A tryptophan on one of the target's helices is the most distinctive residue of this site, which also offers a phenylalanine and many lysines. The target is a TrpR-like protein of the YerC/YecD family from the Microgenomates group, and the binder is a nanobody.

Target sequence: MSENFPDTKDKQLIKALASLKTPAEVQAFLRDIFTISEIKEAANRFEMARLLWSTKKSYLEIAAATKASATTVTRVADWLFKKGGSGYQVALKRLFPSKKS

Starting nanobody: QVQLVETGGGLVQAGGSLRLSCATSGFTFDRVGDGWYRQAPGKERELVASILSKGVIIYADSVKGRFTISRDNAKNTISLEMNSLKPDDTAVYYCNIKLLENRGEDNWGQGTQVTVSS

Computed backbone of the complex, before any changes:
């Protein structure tokens, strides 16, 4: 049941994440709170979001590049562009800002 | 045809203020995000401020607290209020929108010059 996001426990986790100031601190925390498989799955989802945001590759091309199903890529796109809370967009705008060609 | 036209640039003394405006037209799809970018001579274009699809606003660290981005959907304008201007803010400022259609291409205005003298 996640209908009450963020609840008290979620807010504590969010505060912990926001307190991390360096890549080394973030890496250590991710390694402690997630399994390696969970980290790799999350990293792959972020790569799908990056390709959707920063390139004109088709959904099938992105699925091939990330070894994911087209359904998964479509779900990430829907969240990135429509349904999400803008978390992908914040990170992508900061790390891969648009450039005029 | 998507059109973005920036206005409001000019010459201002350090400590002064300017308000940039970007008139947008020529599209029917919802926006993914709106932004202001700037480019100083010999430097890469950098993000200044953006309004994202759910209303989340981000600023470059160098302008946080001094600049305010806003959007008026009824007038189809994106504005950047710039206060406490510094010589380092001198640049051409570009308006940008990213449309929802096909993940959209970035659409750019022609730019407006902002010059901050000491």

All structures and binding outcomes here were predicted by computation, and none was measured in the laboratory. Residues are numbered sequentially along each chain, without an antibody numbering scheme, and substitutions always refer to the binder.

In the starting model, the nanobody's CDR1 and CDR3 lay against the target's Trp53 and Phe81, with CDR3 also reaching Lys56. CDR2 covered the target from Lys82 to Lys93, while framework residues met its Lys93 and C-terminal tail.

## Variant 1

K54V+I58L+R103F was predicted to bind far worse than the starting design. In CDR2, Lys54 had hydrogen-bonded to the backbone of target Lys82, and Ile58 had rested on target Val90 and Lys93. In CDR3, Arg103 had bonded to the backbone of target Thr55 and Lys57. Valine and phenylalanine side chains cannot donate such bonds, a plausible cost, but the variant had no reliable binding position and no single substitution could be blamed.

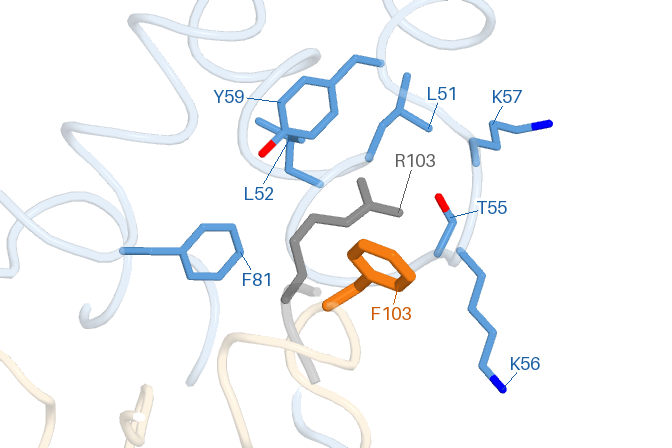
R103F is laid onto the earlier design's pose near target Thr55, Lys56 and Lys57, with the old side chain gray, the new one orange and target residues blue. Here and below, any dashes link polar atoms that lie close in one sampled model; the description keeps to bonds found in a majority of the models.

## Variant 2

L52I+I58H+R103Q was also a far poorer predicted binder. The binder's Leu52, in CDR2, had lain across target Ser86, Gln89, Val90 and Lys93, sharing the last two with Ile58. The substitutions reshaped this patch, made it more polar and removed the charge of Arg103. The model could not place the variant with confidence, so their separate effects stayed unknown.

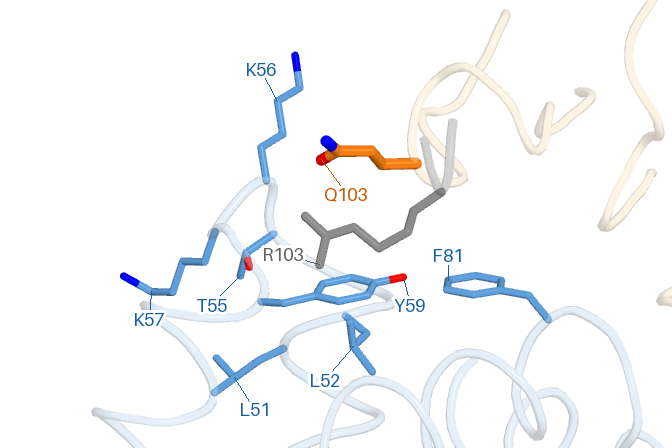
R103Q is laid onto the earlier design's pose beside target Leu52, Thr55, Lys56 and Lys57.

## Variant 3

S53T left predicted binding essentially unchanged and was not kept. Ser53 in CDR2 had hydrogen-bonded to target Gln89 through both side chain and backbone, whereas threonine only grazed target Ser86 and Gln89. Those bonds therefore seemed dispensable in this design.

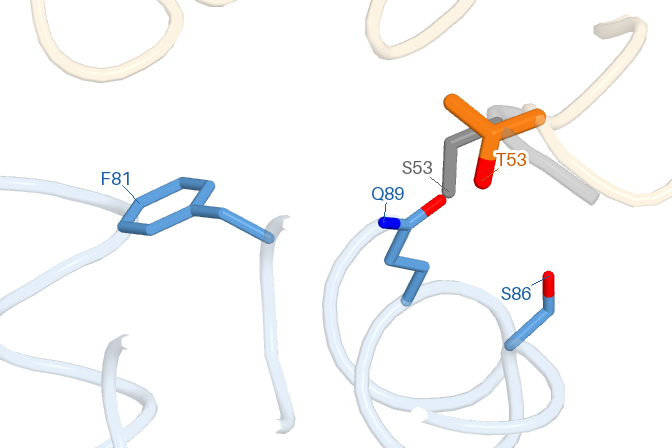
S53T is shown with target Phe81, Ser86 and Gln89.

## Variant 4

R103D alone reduced predicted binding, and no dependable pose emerged. Besides bonding to the target's backbone, the binder's arginine had stretched along target Leu52, Lys56 and Phe81. Aspartate might seem suited to a lysine-rich surface, but it is short and cannot donate hydrogen bonds to backbone carbonyls, which probably mattered more.

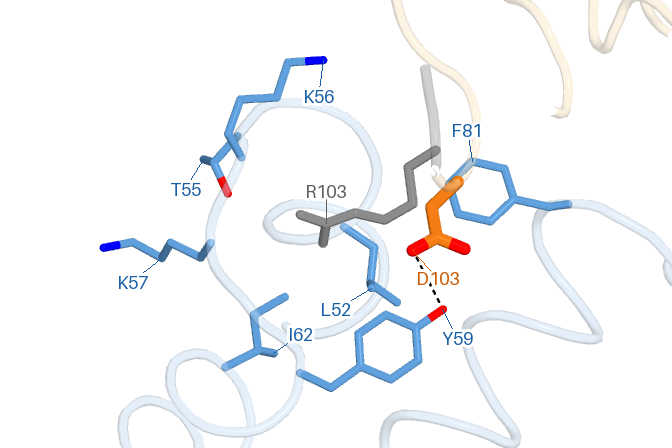
R103D is shown near target Leu52, Thr55, Lys56, Lys57 and Phe81.

## Variant 5

G33P+K54R+L100G was predicted to bind worse. Gly33 in CDR1 had made no lasting contact, Lys54 had lain along the target's Lys82 to Ser86 stretch, and Leu100 in CDR3 had touched target Phe81 and Lys82. Proline restricts a backbone and glycine loosens it, so the loops may have changed shape, though the pose was too uncertain to tell.

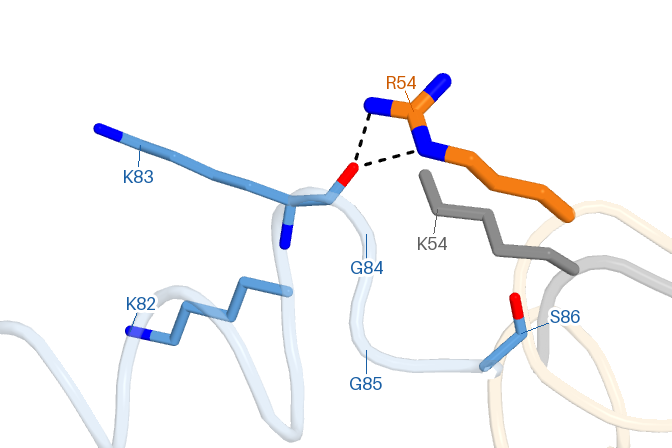
K54R is shown beside the target stretch from Lys82 to Ser86.

## Variant 6

With N96D+L100F in CDR3, predicted binding was again reduced. The binder's Asn96 had only brushed target Lys93. Aspartate offered that lysine an opposite charge, and phenylalanine offered target Phe81 an aromatic partner in place of Leu100. Neither pairing could be confirmed, because the variant did not dock convincingly.

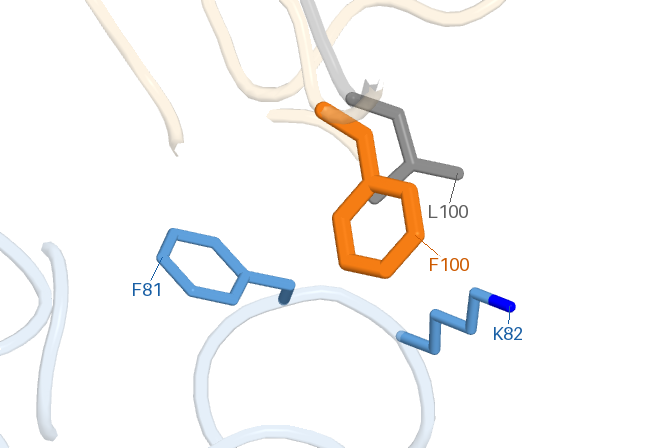
L100F is shown with target Phe81 and Lys82.

## Variant 7

K98F was predicted to bind about as well as the starting design, which remained the best design so far. Lys98 in CDR3 had leaned on target Trp53, and phenylalanine reached both Trp53 and Phe81. Meanwhile the binder's Leu100 lost contact with target Lys82, and its Trp108 with target Lys100, possibly offsetting the added aromatic packing.

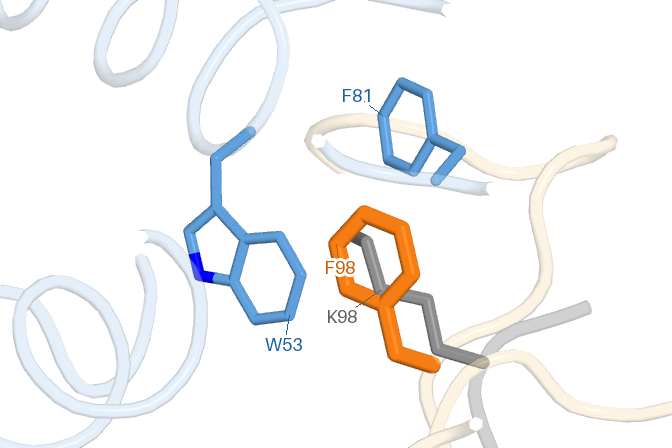
K98F is shown against target Trp53 and Phe81.

## Variant 8

G33T+K98R improved predicted binding and became the best design so far. Where glycine had offered no side chain, Thr33 packed against target Lys93 and hydrogen-bonded to it, and the binder's Asn96 gained a bond to the same lysine. Arg98 kept the contact with target Trp53 and added a hydrogen bond to its backbone. A hydroxyl suits a lysine's amino group, and a guanidinium suits a backbone carbonyl, so either substitution could have helped.

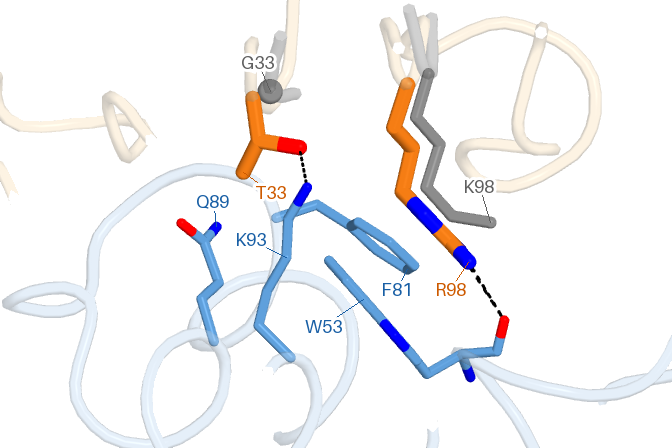
K98R and G33T are shown with target Trp53, Phe81, Gln89 and Lys93.

## Variant 9

R31F+L99E+L100K was a better predicted binder still, and all three substitutions were carried forward. Yet none of the new side chains, at 31 in CDR1 or 99 and 100 in CDR3, touched the target consistently. The packing of Leu100 on target Phe81 and Lys82 was lost, as was that of Lys54 on target Gly84.

The gains lay elsewhere. Framework Tyr37 packed on target Lys93 and bonded to its backbone, and Arg103 added a bond to the backbone of target Leu52. The loops may have settled differently, but the contacts did not show which substitution was responsible.

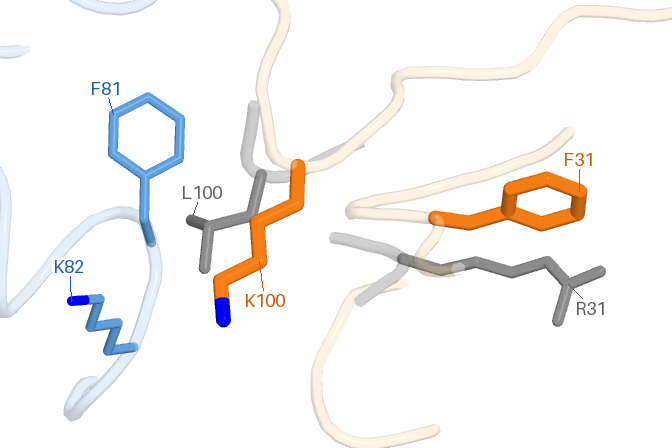
L100K and R31F are shown with target Phe81 and Lys82.

## Variant 10

D30G+F31I+T33S, all in CDR1, was predicted to bind worse than variant 9. Positions 30 and 31 had no stable target contact before or after. Ser33 kept the hydrogen bond to target Lys93 but lost threonine's packing. The binder's Ser50 gained a bond to that lysine, while Asn96 lost its own and Lys54 let go of the target's Lys82 backbone. Threonine's methyl group may have mattered, although this variant did not isolate it.

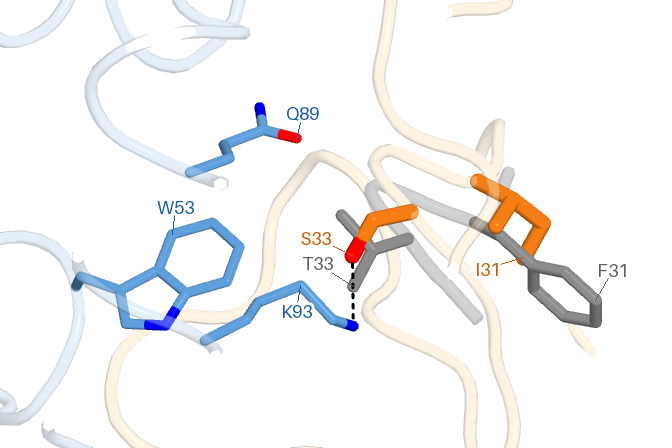
T33S and F31I are shown with target Trp53, Gln89 and Lys93.

## Variant 11

L52I, now on its own, reduced predicted binding. Like the binder's leucine, isoleucine touched target Ser86, Gln89 and Val90, and it also reached Lys93, while Lys54 lost its bond to the target's Lys82 backbone. These contacts did not clearly explain the decline. Branching closer to the backbone may have suited this CDR2 position less well.

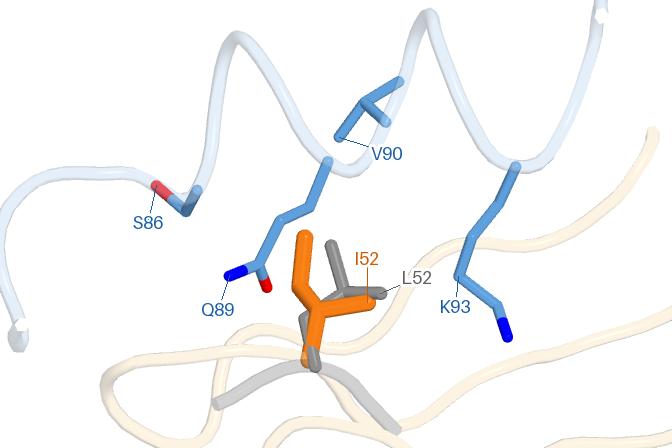
L52I is shown against target Ser86, Gln89, Val90 and Lys93.

## Variant 12

Predicted binding was about the same with K54R alone, so lysine stayed. Arginine gave up the bond to the backbone of target Lys82 and merely skimmed Lys82, Lys83 and Gly84. That bond was apparently not essential, which also made its loss a weak explanation for variants 10 and 11.

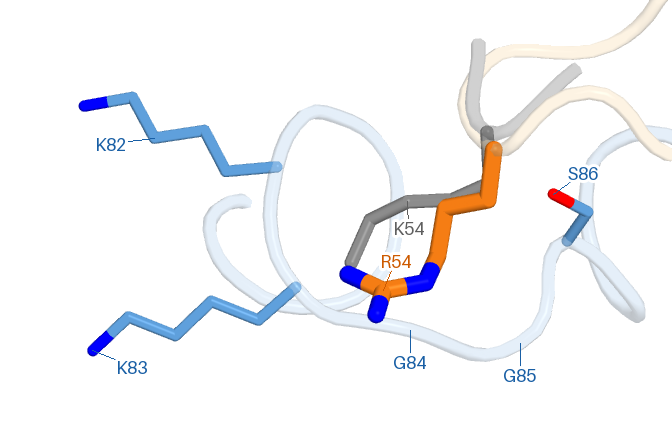
K54R is shown near target Lys82, Lys83 and Gly84.

## Variant 13

S53N+R98H was predicted to bind far worse. Asn53 traded serine's side-chain bond with target Gln89 for bonds to Ser86, keeping its backbone bond and packing against Gln89. The binder's Lys54 shifted its bond from target Lys82 to Lys83. His98 still touched target Trp53 but no longer bonded to its backbone. The shorter reach of histidine and the extra bulk of asparagine were both possible causes.

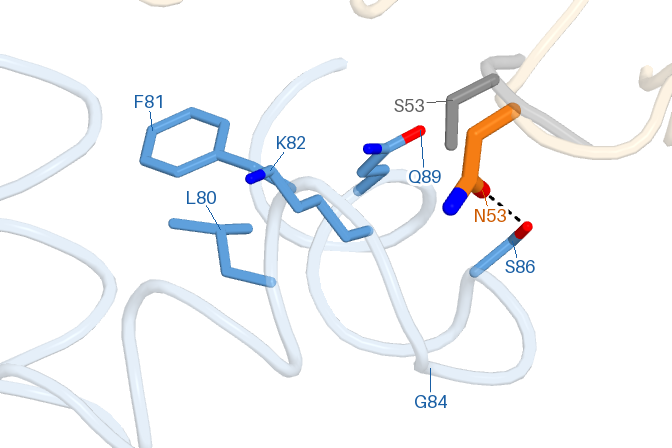
S53N is shown with target Phe81, Ser86 and Gln89.

## Variant 14

R98V was a poorer predicted binder. Valine preserved the packing on target Trp53 but could not replace arginine's hydrogen bond to its backbone. The interface also rearranged: among other changes, the binder's Thr33 reached target Trp53, Asp34 bonded to target Lys93, and Tyr37 lost its packing and backbone bond there. This single substitution suggested that arginine supplied more than nonpolar contact.

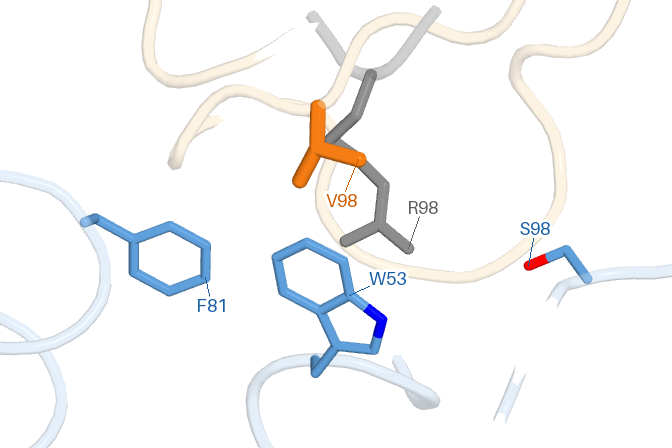
R98V is shown with target Trp53, Phe81 and Ser98.

## Variant 15

R103L also reduced predicted binding. Arginine had bonded to the backbone of target Leu52, Thr55 and Lys57, while leucine made only glancing contact in that area. The neighboring Gly104 lost its backbone-to-backbone bond with target Trp53 as well. Together with the aspartate result, this pointed to a need for a long hydrogen-bond donor that held CDR3 in place.

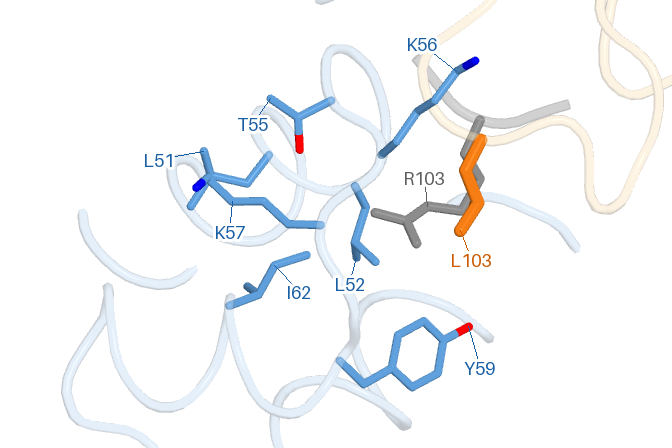
R103L is shown near target Leu52, Thr55, Lys56 and Lys57.

## Variant 16

E105Y made no real difference to predicted binding and was set aside. Glu105 in CDR3 had formed a salt bridge with target Lys56 at the start, but in variant 9 it only skirted the target's tail. Tyrosine packed on Lys56 while the binder's Arg103 ceased to, so one contact seemed simply to replace another.

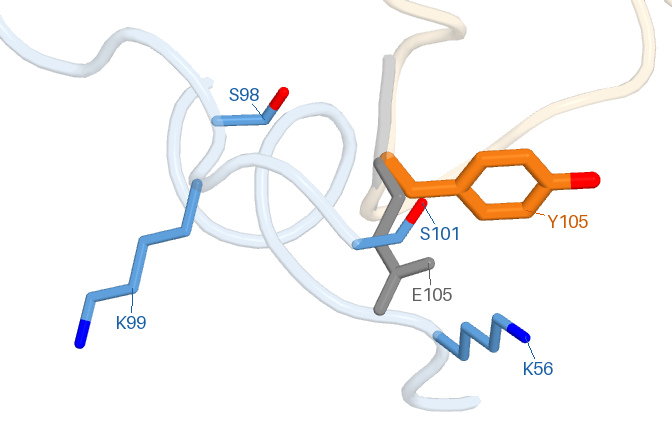
E105Y is shown with target Lys56, Ser98, Lys99 and Ser101.

## Variant 17

I58D likewise left predicted binding unchanged, and isoleucine was retained. Aspartate kept the contact with target Val90 and added a salt bridge to Arg94, while the binder's Lys54 moved its bond from target Lys82 to Lys83. The new charge pair may only have repaid the cost of taking a carboxylate partly out of water.

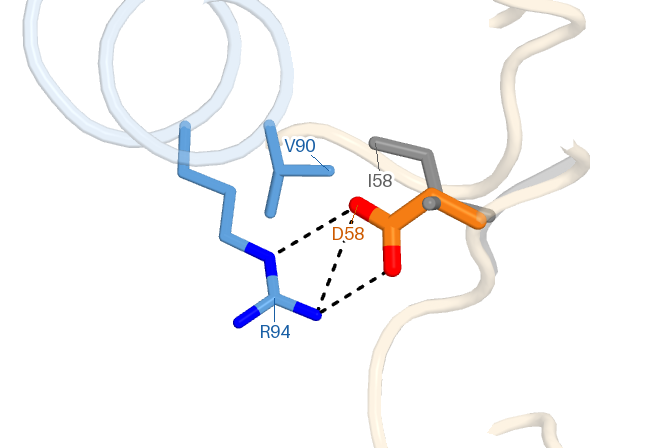
I58D is shown with target Val90 and Arg94.

## Variant 18

V32M was predicted to bind better and replaced variant 9 as the best design so far. Val32 in CDR1 had touched both target Trp53 and Phe81 in the starting model, but by this stage reached only Trp53. Methionine spanned both again, and the binder's Lys54 gained a bond to the backbone of target Gly84. A longer, flexible, sulfur-containing side chain plausibly fitted the aromatic pair more closely.

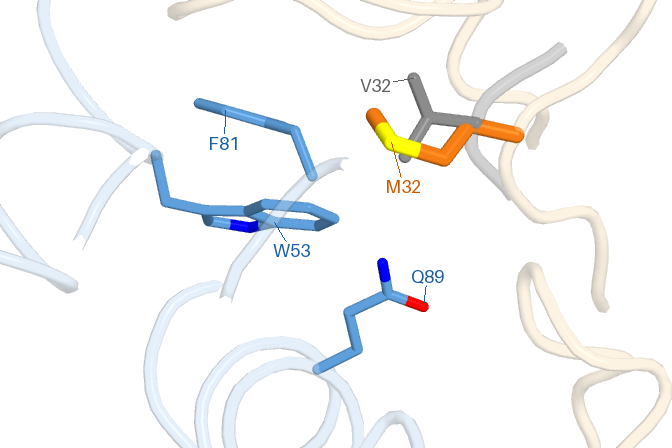
V32M is shown with target Trp53, Phe81 and Gln89.

## Variant 19

N102I was predicted to bind about as well as variant 18 and was not adopted. Asn102 in CDR3 had scarcely reached target Phe81, and isoleucine found no lasting partner. The binder's Ser53 gained a backbone bond to target Ser86, without evident benefit.

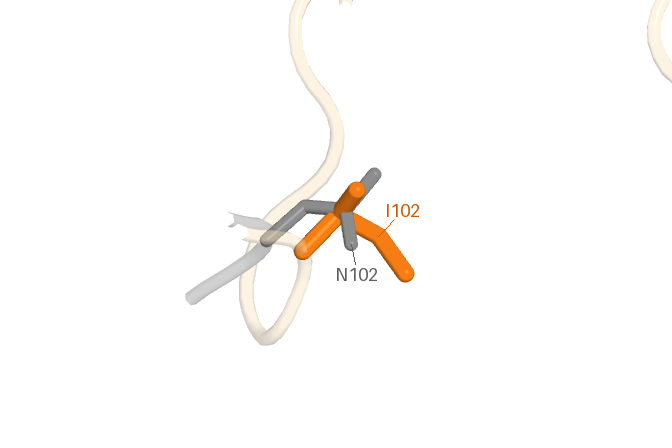
N102I is shown with no target residue close enough to be drawn.

## The final design

Variant 18 was the best overall, carrying R31F+V32M+G33T+K98R+L99E+L100K. It was predicted to bind far better than the starting design, with moderate confidence in the modelled interface.

Final nanobody: QVQLVETGGGLVQAGGSLRLSCATSGFTFDFMTDGWYRQAPGKERELVASILSKGVIIYADSVKGRFTISRDNAKNTISLEMNSLKPDDTAVYYCNIREKENRGEDNWGQGTQVTVSS

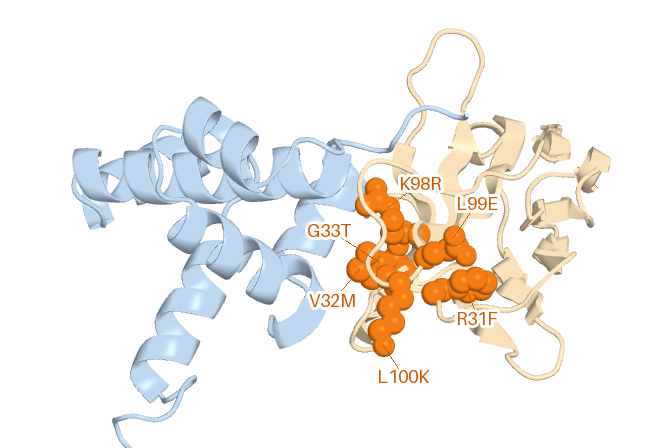
The whole final complex is shown with the target pale blue, the binder pale orange and the side chains that differ from the start as orange spheres.

## What this target wants

The predictions favored a binder that combined packing around the target's Trp53 and Phe81 with hydrogen bonds to the nearby backbone. On the binder, that meant a long nonpolar methionine at 32 and arginines at 98 and 103. Arg98 reached the backbone of target Trp53, and Arg103 that of target Leu52, Thr55 and Lys57.

Target Lys93 was the other focus, held by the polar side chains of the binder's Thr33 and Asn96, with Tyr37 bonding to its backbone. Threonine was favored at 33, though never tested alone. Leucine was preferred to isoleucine at binder position 52, over target Gln89 and Val90. Framework Trp108 and CDR3 Asp106 held the target's tail, but neither was varied.

The predictions argued against shortening either arginine or removing its ability to donate hydrogen bonds. The substitutions tried singly at binder positions 53, 54, 58, 102 and 105 were tolerated without gain, and an added salt bridge or aromatic contact did not by itself guarantee better predicted binding.